The starting design is a 121-residue nanobody modelled against the tellurite resistance protein TerB from Rhizobium sp. RU36D.

Target sequence: MLAIVRDEAAILASVSRSDGIMKPVETSAMLDYLLWRIERHGIYPTDDEAENIRRYLERLRPGPDAIDRAVRNLGNLDHRTLARMFGACVAVMDADGVRRREERNLINSLAVELTGVSLF

Starting nanobody: EVQLVESGGGTVQPGGSLRLSCEVSGTYFGIVAMGWDRQAPGKQRELVATIINETGKMYADSVKGRFAISRDKDKNTVYLEMNNLKPEDTAVYYCDVFYARPGRGRFKESWGQGTQVTVSS

Predicted complex (target, then binder):
């Protein structure tokens, strides 16, 4: 089930870590989105499986190659799915109530590359 | 759960205009994306427009330049302004919302019941 969402997890984690620290509330927002994506494939994670995905996200440190791969692979998604992923990126950015310029700039850059539109 | 109520559909002549509204009510932690789909008879449902934040607006190629999506600043209502309507715009238009639920926090998508738009000469 992680293979289904690997590239989206890399994008979300890159947003969460753009200021250097992933907070628990950001991890929870990322997990909520990824679980929704997995369920859209007809797979319903158990509580233990969801906790394993959370632990994966807590350790995830995507490098430039992983981000580049994710961008290439996600270019194949339809516009509705991409819009929802970027909505989740905004939710991760806003999870602690503080918007940061680095997160905003990264989200915007990825959105222009994948969809042709900026979010901010 | 949320409830979506669409309004503003109807019958117009080609070149006419309509403004669709969708009011979102119910219990949610936060709304992440909103949009409009349409389904013409015998065709698959298609994305018309979506809005992420107040400035991230995407449109189907067939409506770009003619339709405008917008959102109330309190984020409870989404609008679709449809101008220069053509017979091929005839469809049932569905409002949709992607949102986080309170509690366990899983995201969910919901759609309205749909509102008919008919463009006929």

Residues are numbered sequentially along each chain, not by an antibody scheme. All structures and binding changes described here come from computer prediction, not from measurement.

The nanobody lies across a mostly helical face of TerB. From CDR2, Ile52 and Met58 cover a largely nonpolar patch that includes target Ala83, Phe86 and Leu119, while Asn53 and Thr55 hydrogen-bond to the backbone of the target's C-terminal loop. From CDR3, Phe98 and Phe107 rest against target Tyr33 and Trp36. The binder's Asp37, Asp96 and Glu109 form salt bridges with a group of target arginines: Arg40, Arg80 and Arg84.

Each step alters the parent sequence, meaning the best design up to that point.

## Step 1: position 109

Predicted affinity after p.Glu109Asp stands level with that of the parent sequence. The shorter acid in CDR3 loses contact with target Trp36 but still forms salt bridges with Arg40 and Arg84. This suggests that charge matters more here than reach. The parent keeps Glu109.

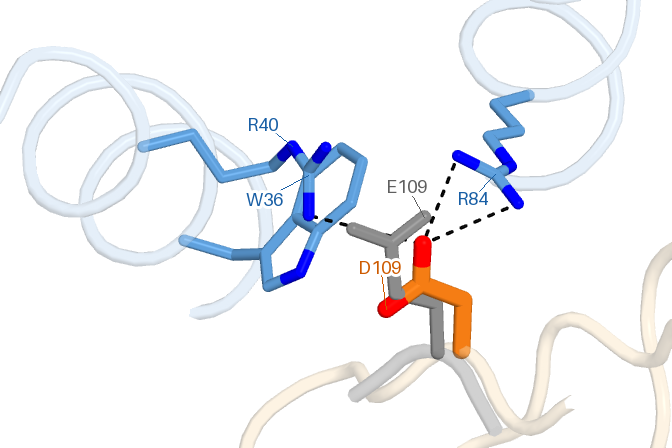
The p.Glu109Asp change beside target Trp36, Arg40 and Arg84, with the old side chain in gray, the new one in orange and target residues in blue. The close-ups each come from a single predicted structure, whose polar contacts are dashed; the text goes by what most predictions agree on, which may be fewer bonds.

## Step 2: position 58

As a variant of the parent sequence, p.Met58Gln is predicted to be a weaker binder. Methionine in CDR2 lies against target His79, Ala83, Thr115 and Val117, whereas glutamine retains only His79 and Thr115. A polar amide may cover the nonpolar part of this patch less well, at least with these neighbors. Met58 stays.

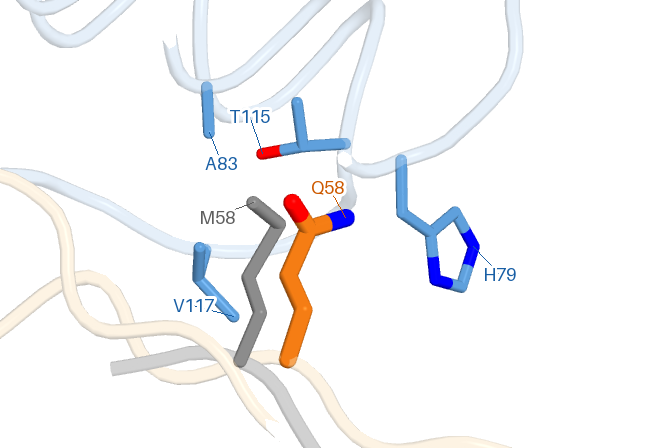
The p.Met58Gln change with target His79, Ala83, Thr115 and Val117.

## Step 3: position 105

With p.Gly105Leu, the modelled interaction is undisturbed. This CDR3 position only grazes target Asp32, whichever residue occupies it. The added side chain apparently finds nothing to engage, and the change is not kept.

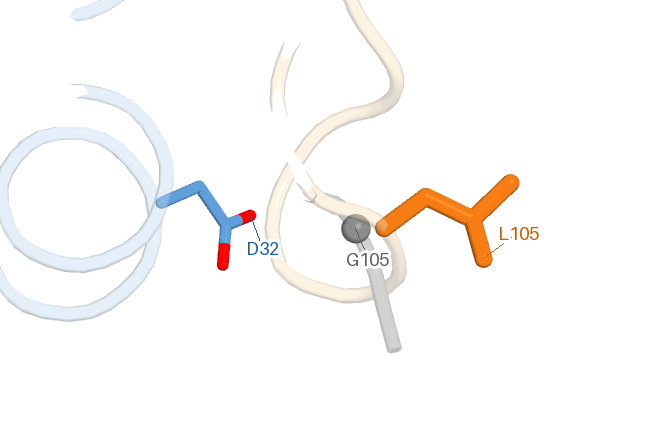
The p.Gly105Leu change near target Asp32.

## Step 4: position 52

The prediction for p.Ile52Thr is a loss of binding. Isoleucine in CDR2 touches target Ala83, Phe86 and Leu119, while threonine reaches only Ala83. Threonine is both smaller and more polar, and its hydroxyl is plausibly a poor match for these hydrophobic surroundings. The parent is unchanged.

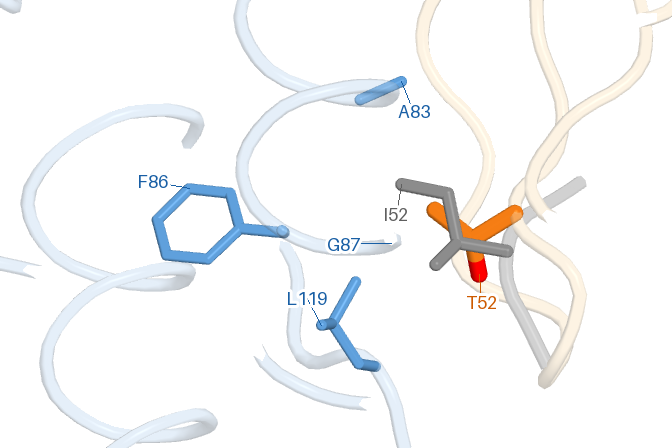
The p.Ile52Thr change with target Ala83, Phe86, Gly87 and Leu119.

## Step 5: position 52

Computed affinity after p.Ile52Leu is about equal to that of the parent sequence. Leucine keeps target Phe86 and Leu119 and trades Ala83 for Gly87 and Val90. Its neighbors adjust: binder Asn53 gains a hydrogen bond to target Asp94 and binder Lys57 a backbone bond to Leu119, while binder Thr55 loses its bond to Leu119. The exchanges seem to balance, and leucine is not adopted.

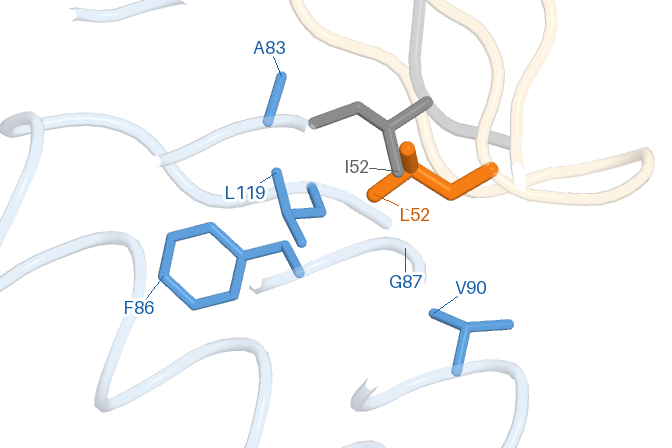
The p.Ile52Leu change with target Ala83, Phe86, Gly87, Val90 and Leu119.

## Step 6: position 52

The p.Ile52Val variant is expected to bind more strongly than the parent sequence. Valine keeps target Ala83 and Leu119 but loses Phe86, and binder Phe107 slips away from target Ala88, so the contacts do not explain the gain. The comparison with threonine is still useful: the two are nearly the same shape, which points to polarity rather than small size as threonine's problem. Val52 enters the parent sequence.

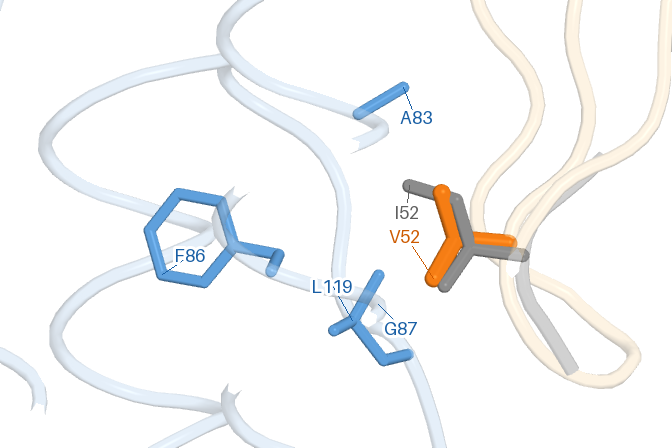
The p.Ile52Val change with target Ala83, Phe86, Gly87 and Leu119.

## Step 7: position 58

When p.Met58Gln is made alongside Val52, the predicted interaction is essentially unaffected. Glutamine again gives up target Ala83 and Val117, but now hydrogen-bonds to the backbone of His79. Binder Val52 also reaches target Phe86, and binder Asn53 meets Leu119. These additions may offset the cost seen in step 2, a reminder that a change is judged in one particular background. Met58 remains.

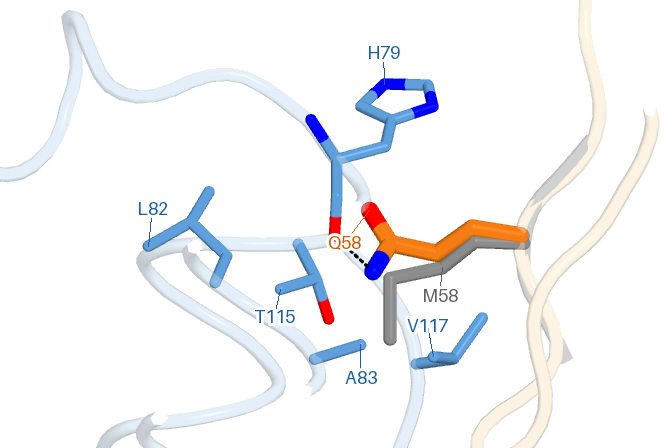
The p.Met58Gln change with target His79, Leu82, Ala83, Thr115 and Val117.

## Step 8: position 109

For p.Glu109Tyr, the model returns a loss of binding. Tyrosine still lies against target Arg84 and makes a hydrogen bond to Arg80, but the salt bridges to Arg40 and Arg84 are gone. Since aspartate was tolerated, the missing negative charge is the likely cause. The change is dropped.

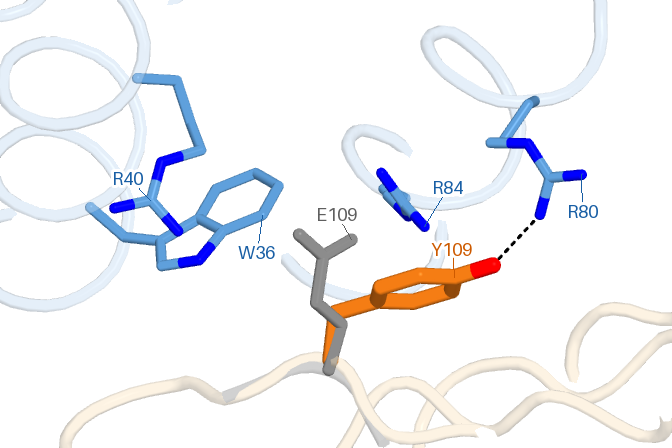
The p.Glu109Tyr change with target Trp36, Arg40, Arg80 and Arg84.

## Step 9: position 100

Predicted affinity after p.Ala100Tyr stands above that of the parent sequence. Alanine at this CDR3 position has no lasting contact with TerB. Tyrosine reaches target Ala29 and Asp32 and hydrogen-bonds to the latter. Binder Phe107 also settles against target Ala88 and Ala91, and binder Val52 against Phe86. A ring tipped with a hydroxyl seems well suited to a helix surface that has a small nonpolar residue near an acid. Tyr100 is carried forward.

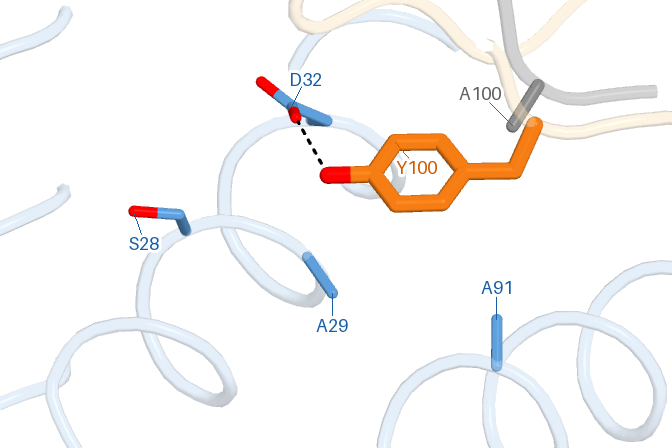
The p.Ala100Tyr change with target Ser28, Ala29, Asp32 and Ala91.

## Step 10: positions 98 and 109

As a variant of the parent sequence, p.Phe98Leu/p.Glu109Trp is computed to be a far weaker binder. Leucine keeps target Arg84 but no longer touches Tyr33 or Trp36. Tryptophan leans on target Arg80 and Arg84 without replacing glutamate's salt bridges. The damage spreads, as binder Asp96 loses its bridge to Arg84 and binder Tyr100 lets go of Asp32.

Step 8 makes the lost charge a suspect, and the lost aromatic packing may add to it, but this pair cannot apportion the blame. Neither change is kept.

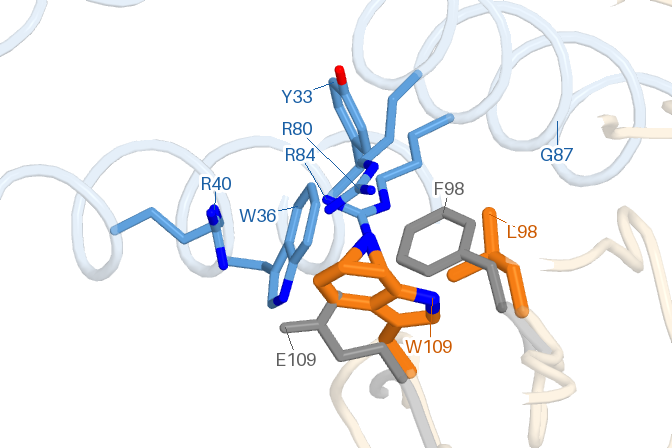
The p.Phe98Leu/p.Glu109Trp changes with target Tyr33, Trp36, Arg40, Arg80, Arg84 and Gly87.

## Step 11: positions 53 and 108

With p.Asn53Glu/p.Lys108Gly, the modelled interaction is reinforced. In this parent, Asn53 hydrogen-bonds to target Arg99 and the Leu119 backbone. Glutamate instead makes a salt bridge with Arg99 and lies against Val90, Leu119 and Phe120, although it comes close to the like-charged Asp94. New backbone-to-backbone hydrogen bonds join binder Glu54 and Thr55 to target Leu119, and binder Gly56 to Ser118. Meanwhile binder Val52 loses target Phe86, and binder Asp96 loses its bridge to Arg84.

Position 108 in CDR3 has no steady target contact before or after. The closer pairing of CDR2 with the target loop is an attractive explanation, but glycine could act indirectly through CDR3 flexibility, and neither change is tested alone. Both join the parent sequence.

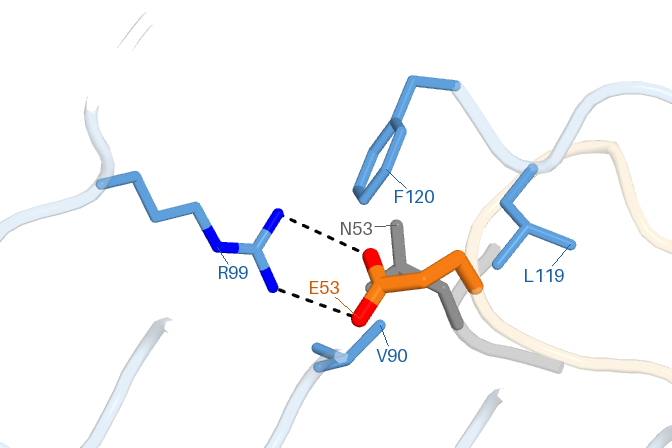
The p.Asn53Glu change with target Val90, Arg99, Leu119 and Phe120.

## Step 12: position 109

The prediction for p.Glu109Asp in the updated parent is no change in binding. Aspartate preserves the salt bridges to target Arg40 and Arg84, as in step 1, so either acid appears to serve. Glu109 is retained.

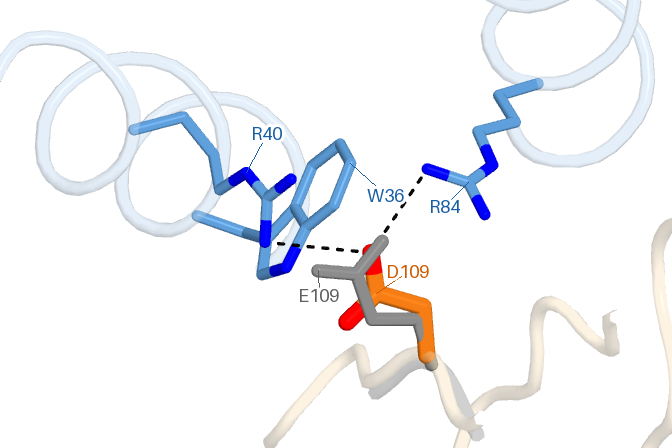
The p.Glu109Asp change with target Trp36, Arg40 and Arg84.

## Step 13: position 58

Expected affinity after p.Met58Asn is on a par with that of the parent sequence. The shorter side chain keeps target His79 but loses Ala83 and Thr115, and the backbone of binder Tyr59 no longer bonds to His79. Binder Asp96 regains its bridge to target Arg84, which may compensate. Methionine's packing looks dispensable in this background, but with no gain the parent keeps it.

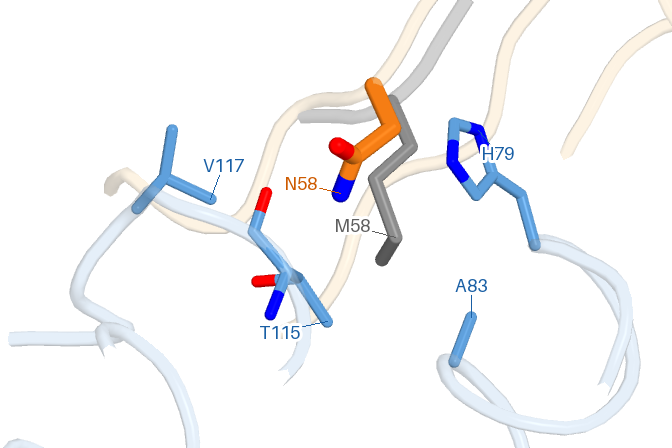
The p.Met58Asn change with target His79, Ala83, Thr115 and Val117.

## Step 14: positions 56 and 107

The p.Gly56Val/p.Phe107Leu variant is predicted to bind far more weakly than the parent sequence. Valine touches target Thr115 and Leu119, but the backbone-to-backbone bonds from binder residues 54 to 56 to the target loop disappear. Leucine keeps target Asp32, Tyr33 and Trp36 while losing Ala88 and Ala91.

Glycine can adopt backbone angles that are difficult for a beta-branched residue such as valine, so CDR2 may be distorted. The smaller side chain in CDR3 could also be responsible. Both changes are discarded.

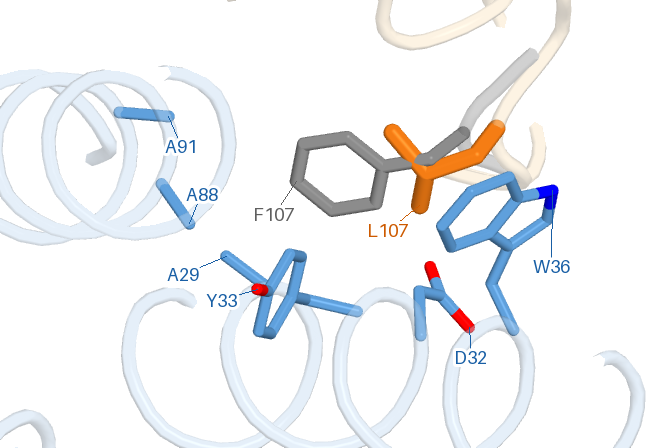
The p.Phe107Leu change with target Ala29, Asp32, Tyr33, Trp36, Ala88 and Ala91.

## Step 15: position 56

With p.Gly56Trp, the computed interaction is about as strong as before. Tryptophan preserves the backbone bond to target Ser118, hydrogen-bonds to Thr115 and spreads over a patch that includes Leu82, Ala83, Phe86, Val117 and Leu119. In exchange, binder Met58 loses target Ala83 and binder Tyr59 loses its bond to His79.

More contact does not necessarily mean better predicted binding. The result also argues that bulk at position 56 is not by itself the problem in step 14. Gly56 stays.

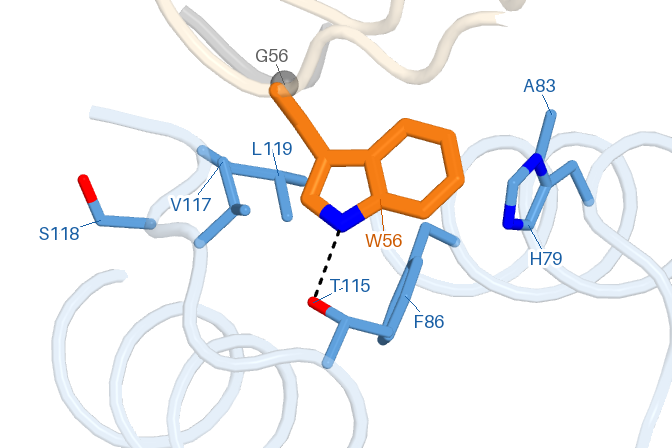
The p.Gly56Trp change with target His79, Ala83, Phe86, Thr115, Val117, Ser118 and Leu119.

## Step 16: position 55

For p.Thr55Ser, the model indicates no change in binding. Serine makes the same hydrogen bonds as threonine to the backbone of target Ser118, Leu119 and Phe120. The shared hydroxyl and main chain probably do the work, with little help from threonine's methyl group. The parent keeps Thr55.

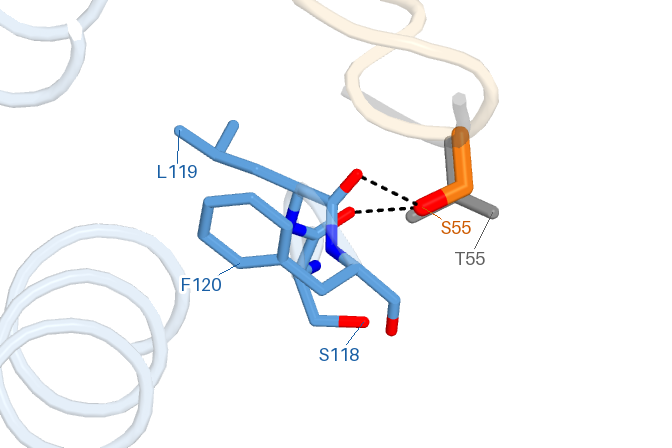
The p.Thr55Ser change with target Ser118, Leu119 and Phe120.

## The resulting design

The best design is the parent sequence established in step 11, carrying p.Ile52Val/p.Asn53Glu/p.Ala100Tyr/p.Lys108Gly. It is predicted to bind far better than the starting nanobody, and its interface is modelled with confidence.

Final nanobody: EVQLVESGGGTVQPGGSLRLSCEVSGTYFGIVAMGWDRQAPGKQRELVATIVEETGKMYADSVKGRFAISRDKDKNTVYLEMNNLKPEDTAVYYCDVFYYRPGRGRFGESWGQGTQVTVSS

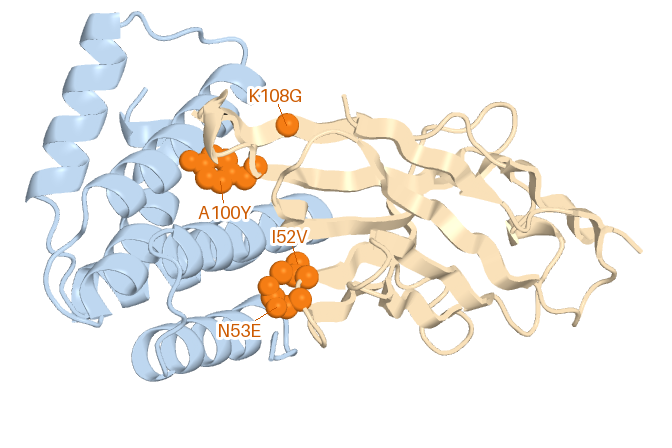
The whole final complex, with the target in pale blue, the binder in pale orange and side chains that differ from the start as orange spheres.

## What TerB asks of a binder

In CDR2, the predictions favor a compact nonpolar residue at position 52, preferably valine, against target Ala83 and Leu119. They also favor a loop that pairs with the backbone of target residues 118 to 120, with threonine or serine at binder position 55. Glu53 facing target Arg99 belongs to the preferred design, though its benefit is seen only together with Gly108.

In CDR3, they favor tyrosine at position 100, reaching target Ala29 and Asp32, and either acid at position 109 for target Arg40 and Arg84. Binder Asp37 and Asp96 supply further acids for target Arg80. Phe98 and Phe107 cover target Tyr33 and Trp36 and are prudent to keep, although each is replaced only as part of a pair.

The predictions disfavor polar threonine at position 52, an aromatic in place of the acid at 109, and the combination of Val56 with Leu107. Position 58 tolerates an amide in some backgrounds, while leucine at 105 or tryptophan at 56 adds bulk with no predicted benefit.